# Designing a minibinder for Cas2

The target is the CRISPR-associated endoribonuclease Cas2 from Thermotogales.

Target sequence: MSRRILLVYDVNEKRVAKVHRLLLRYLVWRQNSTFEGKLTNGAIKEMIRKISRYIKPEENDGVAIYYLSSKDSVTVEILGTDKGNKFSNFIE

Starting binder sequence: EEEEEEEEEEDEERVDRFIRAMLRFERYKHRLIRRARRSRPSPRALRWLRRLLRLQERMSAADGRRQRIAELRREIRLFTRVPRRALAVLEAQ

Computed backbone of the complex, before any changes:
Amino acid sequence: MSRRILLVYDVNEKRVAKVHRLLLRYLVWRQNSTFEGKLTNGAIKEMIRKISRYIKPEENDGVAIYYLSSKDSVTVEILGTDKGNKFSNFIE
Amino acid sequence: EEEEEEEEEEDEERVDRFIRAMLRFERYKHRLIRRARRSRPSPRALRWLRRLLRLQERMSAADGRRQRIAELRREIRLFTRVPRRALAVLEAQ
């Protein structure tokens, strides 16, 4: 069974090329740091496992995965740092 | 059976509309963040950025929780209705 997902990442430039290249193996690149596609649950688990080895939460790397498996609902999974925190530097 | 197929087509269109809205939102967000990193935002831009922060916090607070696509899309669309002038000020900085 395949699930449709939308993935958005924000990763330090030192690691971004590796993350982007990895994601191209699983998803279709749409724009900037955003990917979209359909994956089996096994492929999703494998992708997440591999991404997790690259990202560094302590350096504010973050990935948001939007699961669109239900036509009426979306579930969000966050890997690493919540992307919302990146705006606080501009407000404070 | 015909109703099921029609409903499935409408649901797929609903998901597609959500994805397009998210792509537009991410483009604007990316441009605004990049611009704000290069220069200090004006007071008007700061008010708008605070609204963006609140939206992002709500999206993050839904981690692992199910949200309705229509509700999330509506919030994203409300954000993108920020006056074009305010967005242009940020981009001109």

Every structure and every effect on binding described here is a computational prediction, not a measurement.

## Helices 1 and 2

Does L46K+L53V bind more poorly than the starting design, as a colleague suspects? No, it is predicted to bind far more strongly, and it becomes the template, the design that further variants build on. In binder helix 2, Leu46 only grazes target Phe90 and Ile91, whereas Lys46 settles against Ile91. The smaller Val53 trades target Ile91 for Asn85, and binder Arg68 gains a salt bridge to target Asp72. Either substitution could be responsible.

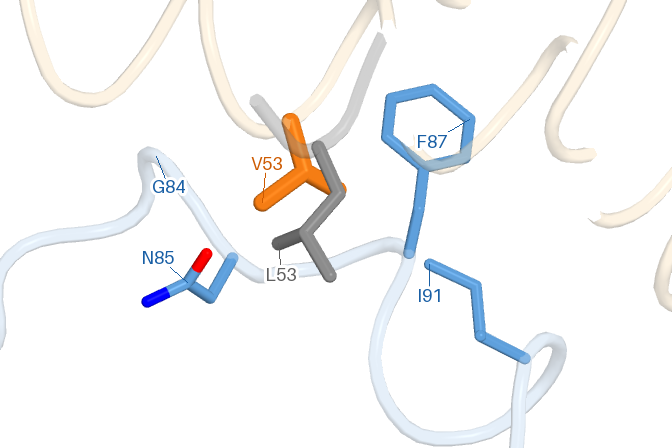
L53V near target Asn85, Phe87 and Ile91, with the old side chain gray, the new one orange and target residues blue. The close-ups each come from a single predicted structure, whose polar contacts are dashed; the description keeps to bonds found in a majority of the models.

What happens when the binder carries V15Q+S60D? Predicted binding deteriorates sharply, and no reliable complex emerges. In the template, Val15 rests on target Arg4 and Leu68, while Ser60 touches target Ile78 and hydrogen-bonds to Asp82. An aspartate at 60 may repel Asp82, though the pair cannot be separated here.

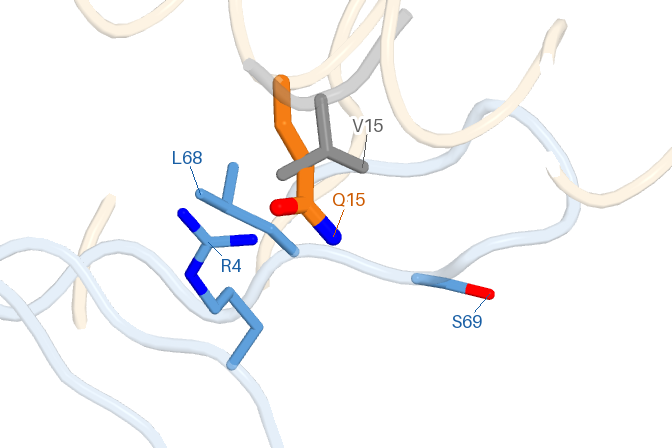
V15Q laid onto the earlier design's pose, beside target Arg4, Leu68 and Ser69.

Should we expect D16Q+H30S+R50I+M59Y to leave binding intact or change it? The prediction is a large change for the worse, with no trustworthy binding mode. Binder Asp16 forms a salt bridge with target Arg4 that neutral glutamine cannot reproduce. The other substitutions alter contacts with target Asn32, Ile91 and Tyr66, respectively, so the cause stays open.

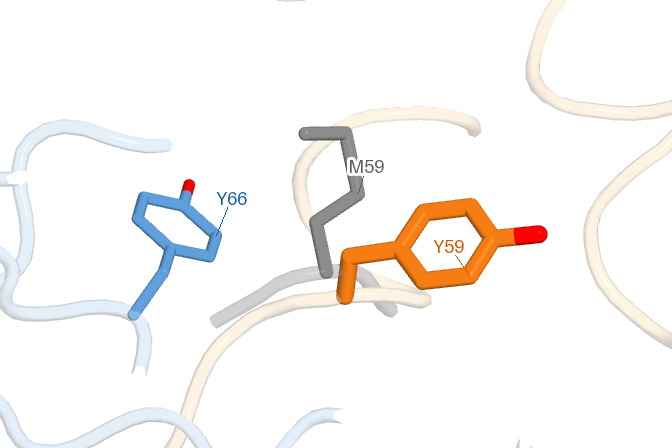
M59Y beside target Tyr66.

Is L23Q+E57Q worth prioritizing? No, predicted binding falls. Leu23, in binder helix 1, lies across target Arg30, Gln31 and Thr34, and its backbone hydrogen-bonds to Gln31. Gln23 keeps only the Arg30 contact, suggesting that a polar amide suits this patch less well. Binder position 57 goes from no steady contact to brushing target Asp82.

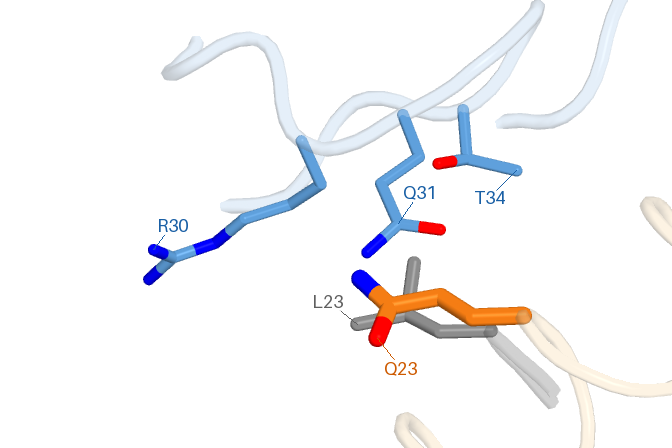
L23Q with target Arg30, Gln31 and Thr34.

Does D11E+M22A enhance binding? No, modelled binding is greatly diminished. Binder Met22 packs against target Leu6 and Tyr66, but alanine hardly reaches Leu6. Meanwhile, the longer Glu11 moves from target Ser70 to Lys71 and Asp72, and binder Arg68 loses its salt bridge to Asp72. Both lost packing and neighboring negative charges could contribute.

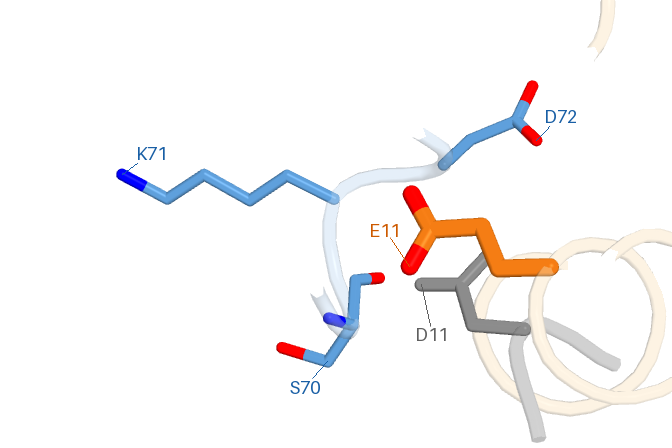
D11E near target Ser70, Lys71 and Asp72.

## Helix 1 and the binder's strand

Should we expect a boost from I33M+R68L? No, expect a decline in binding. Binder Met33 touches the same target residues as Ile33: Lys86, Phe87 and Phe90. The clearer change is on the binder's strand, where leucine cannot replace Arg68's salt bridge to target Asp72. That lost charge pair is the likelier explanation.

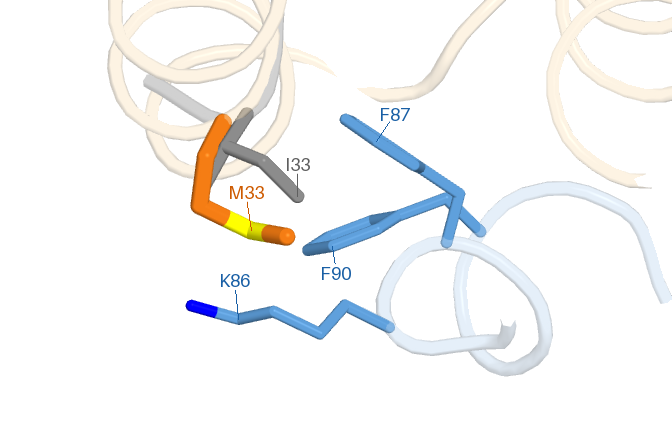
I33M against target Lys86, Phe87 and Phe90.

Is a colleague's hunch that E12R+L23M+R65K binds more poorly borne out? No, predicted binding is much stronger, and this variant becomes the template. Binder Met23 gives up target Thr34 but keeps Arg30, Gln31 and the backbone hydrogen bond. Binder position 12 has no steady contact before or after, and Lys65 skims target Val74 to Val76, where arginine skimmed only Val74.

Elsewhere, binder Phe18 gains target Tyr66, Ile19 gains Leu6, and Arg37 forms a salt bridge with Glu13. Helix 1 may be seated better, although no single substitution can take the credit.

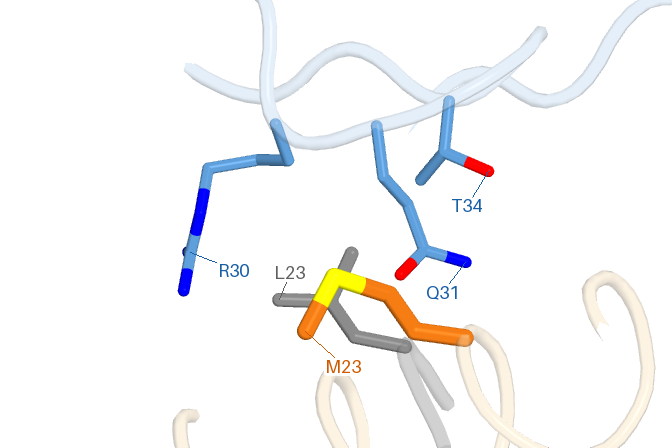
L23M with target Arg30, Gln31 and Thr34.

What does D63N+Q67L do to binding? Predicted binding drops steeply. In the binder's loop, Asn63 keeps aspartate's hydrogen bond to the backbone of target Ile78, and Leu67 keeps the backbone pairing with target Val74. Helix 1 loses contacts with target Arg4 and Leu6, but the substituted positions themselves offer little explanation.

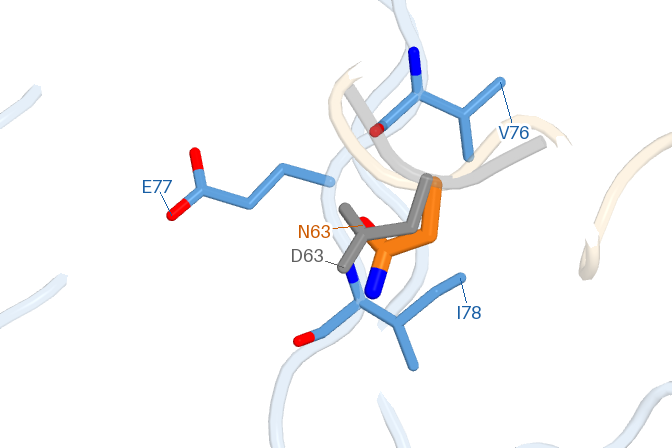
D63N alongside target Val76, Glu77 and Ile78.

## Helix 2 and the middle of helix 1

Does R37Q+K46R+L49F preserve binding or alter it? It is predicted to weaken binding greatly. Binder Gln37 loses both the salt bridge to target Glu13 and the packing on Phe90. Arg46 adds Phe90 and a hydrogen bond to the backbone of target Ile91, while the bulkier Phe49 stays on target Phe87 and trades Ile91 for Phe90. These gains apparently fail to offset the losses, which include binder Arg14's salt bridge to target Asp72.

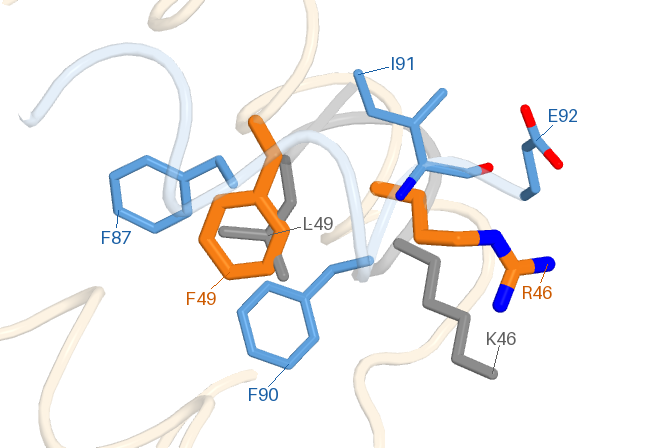
K46R+L49F near target Phe87, Phe90 and Ile91, with the old binder laid onto the new pose.

Does M23L+R37E+S60R deserve priority? No, computed binding falls. Binder Leu23 regains target Thr34, and the long Arg60 leaves target Asp82 to reach Ala64, Ile78 and Tyr66. Glu37 still touches target Phe90 but cannot pair with the like-charged Glu13. Both replacements of Arg37 therefore lose that salt bridge, which suggests the positive charge helps, though neither is tested alone.

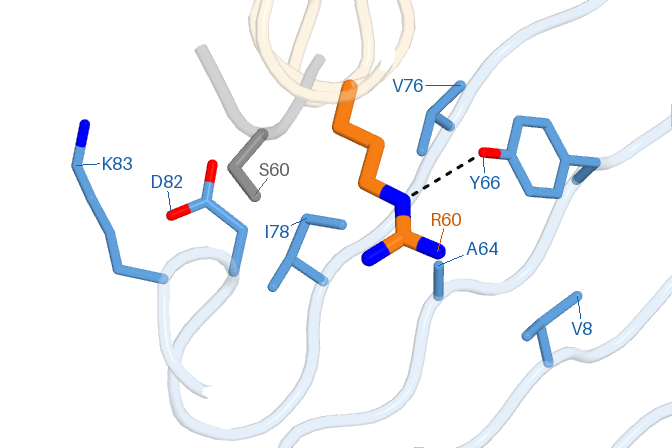
S60R among target Ala64, Tyr66, Ile78 and Asp82.

Is binding enhanced by M23I+K29R+R66K? No, it is predicted to be far weaker. Binder Ile23 covers target Arg30, Gln31 and Thr34 but lacks the backbone hydrogen bond to Gln31, perhaps because branching near the backbone changes how the helix sits. Arg29 retains target Phe87 while bringing its positive charge near Lys83. Lys66 exchanges a hydrogen bond to target Ser73 for packing on Thr75.

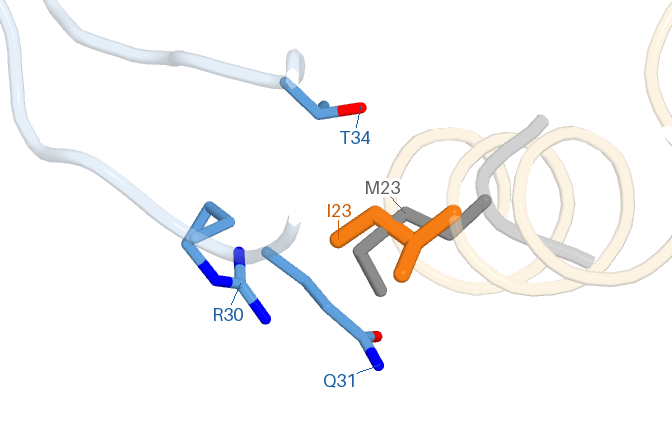
M23I with target Arg30, Gln31 and Thr34.

Is a boost likely from M23V+I33Q+R66Q+I69M? No, expect a large decline. Binder Val23, branched like isoleucine, also loses the bond to target Gln31, along with the Arg30 contact. Polar Gln33 keeps target Phe87 but loses Lys86, and Gln66 touches target Ser73 and Thr75 without a hydrogen bond. Met69 preserves most of isoleucine's contacts, so the other substitutions look more suspect.

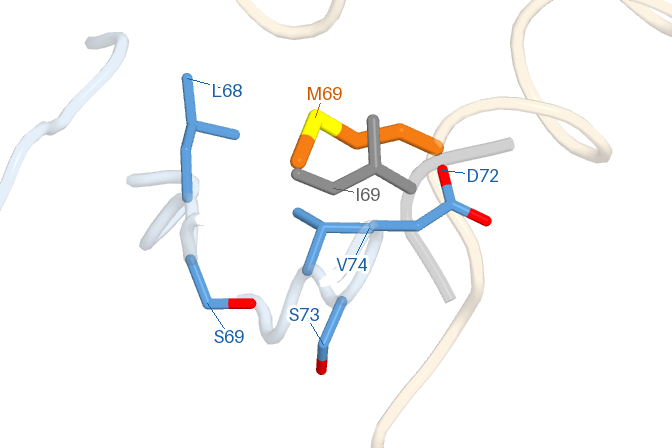
I69M beside target Leu68, Asp72, Ser73 and Val74.

Does L32P+L52F+A62I bind more poorly than the template, as a colleague thinks? Yes, far more poorly in the prediction, which finds no dependable docking. Binder Leu32 and Leu52 both rest on target Phe87, while Ala62 just brushes target Val76. Proline may disrupt helix 1, and the larger residues at 52 and 62 may crowd the interface.

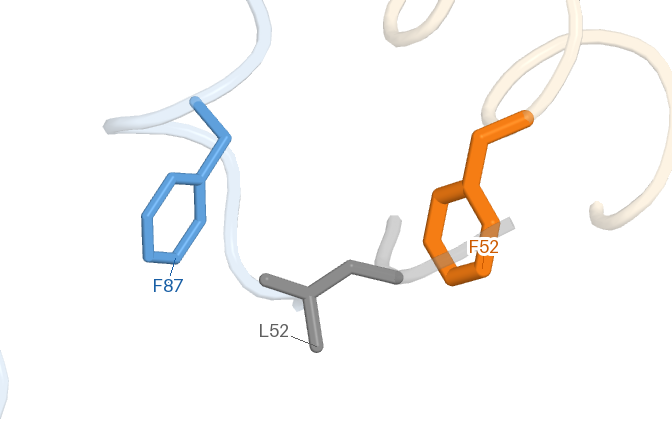
L52F laid onto the earlier design's pose, next to target Phe87.

## The end of helix 2, the strand and their neighbors

How does binding respond to Q56L+A70K? Predicted binding deteriorates severely, leaving no credible complex. In the template, Gln56 lies against target Lys83 and Gly84, and the backbone of Ala70 hydrogen-bonds to target Asp72. Leucine may suit that polar loop poorly, but lysine's part in the result is unknown.

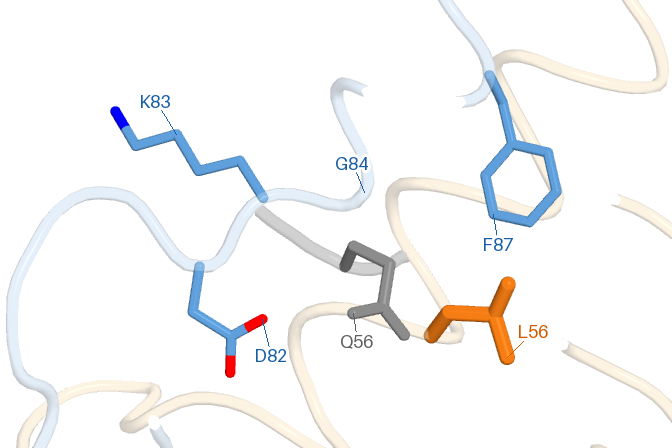
Q56L laid onto the earlier design's pose, near target Asp82, Lys83, Gly84 and Phe87.

Will A62L+Q67L leave binding intact? No, the predicted change is large and for the worse. Binder Leu62 packs on target Val76, which alanine scarcely reaches, and Leu67 keeps its backbone pairing with Val74. However, binder Ile69 loses contact with target Leu68 and Ser73. Both variants containing Q67L fare badly, casting suspicion on it without isolating it.

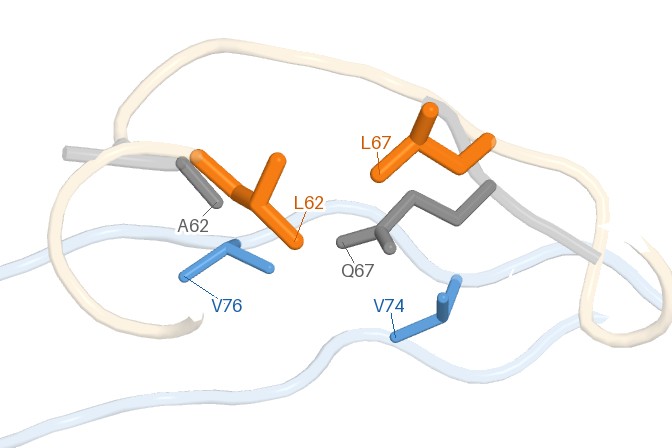
A62L+Q67L with target Val74 and Val76.

Should M22L+Q56H be a priority? No, modelled binding falls a long way. Binder Leu22 retains methionine's contacts with target Leu6 and Tyr66. His56 keeps target Gly84 but loses Lys83, and the salt bridge from binder Arg37 to target Glu13 disappears. With both replacements of Gln56 appearing in weaker variants, its flexible polar side chain may be the better fit here.

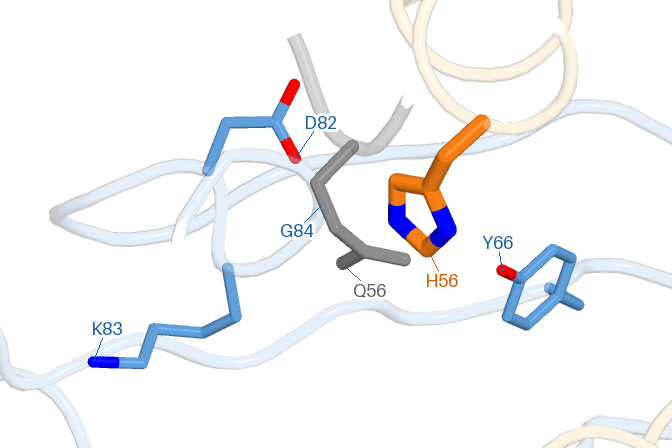
Q56H near target Tyr66, Asp82, Lys83 and Gly84.

Does V15Q+M22V+R66T+I69T enhance binding? Yes, predicted binding improves, and this variant becomes the template. Binder Gln15 keeps valine's packing on target Arg4 and Leu68 and adds a hydrogen bond to Arg4. Val22 holds target Leu6 but gives up Tyr66.

Thr66, a residue well suited to strands, hydrogen-bonds to target Thr75 in place of Ser73. Thr69 sheds isoleucine's packing but keeps the backbone pairing with target Asp72 and bonds to the backbone of Ser73. Binder Lys65 also gains backbone pairing with target Val76. The gain belongs to the set, but V15Q is evidently tolerated here, making S60D the stronger suspect in their earlier combination.

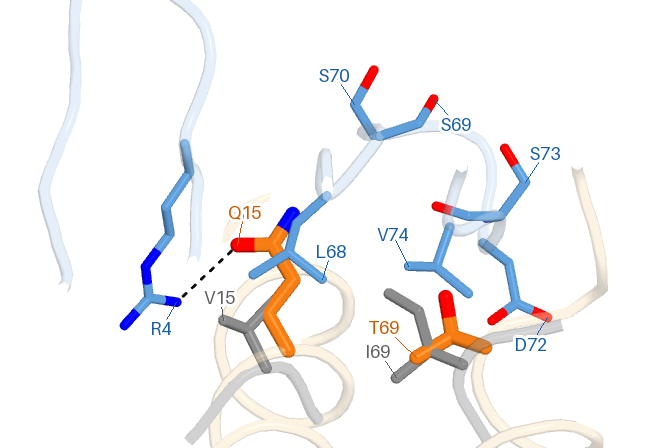
V15Q+I69T with target Arg4, Leu68, Asp72 and Ser73.

## The whole interface

The best design overall carries E12R+V15Q+M22V+L23M+L46K+L53V+R65K+R66T+I69T. Its interface is modelled with confidence, and it is predicted to bind far more strongly than the starting design.

Final binder sequence: EEEEEEEEEEDRERQDRFIRAVMRFERYKHRLIRRARRSRPSPRAKRWLRRLVRLQERMSAADGKTQRTAELRREIRLFTRVPRRALAVLEAQ

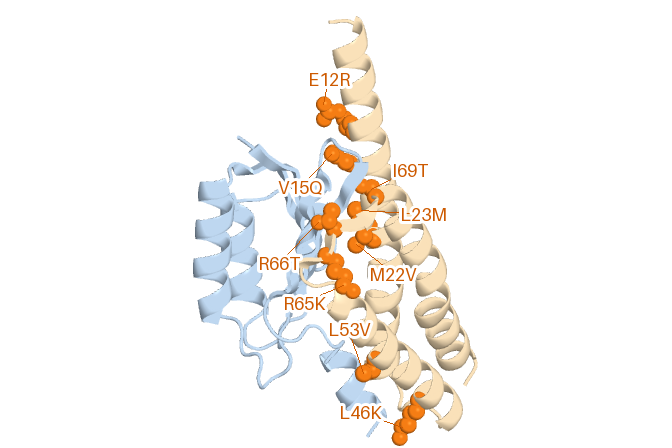
The final complex, with the target pale blue, the binder pale orange and side chains that differ from the start as orange spheres.

What does Cas2 want from a binder? Since substitutions always come in groups, the preferences at individual positions are inferences.

The predictions favor hydrophobic side chains at binder positions 18, 19 and 22, covering target Leu6, Tyr66 and Leu68. At 23, they favor methionine or leucine, both of which retain the backbone bond to target Gln31. A second nonpolar cluster, binder Leu32, Ile33, Leu49 and Leu52, surrounds target Phe87, with Lys46 resting on nearby Ile91.

Along the target's strand from Asp72 to Val76, the predictions favor backbone pairing with binder residues 64 to 69, with threonines at 66 and 69 adding hydrogen bonds. They also favor matched charges: binder Asp16 with target Arg4, Arg37 with Glu13, and Arg14 and Arg68 with Asp72. Polar Gln15 suits target Arg4, while Gln56 and Ser60 suit the target's loop from Asp82 to Gly84.

The predictions argue against removing those salt bridges or placing like charges together, especially near target Glu13 and Asp82. Other binder changes to avoid are proline within helix 1, alanine at 22, glutamine, isoleucine or valine at 23, leucine at 67, and extra bulk around target Phe87.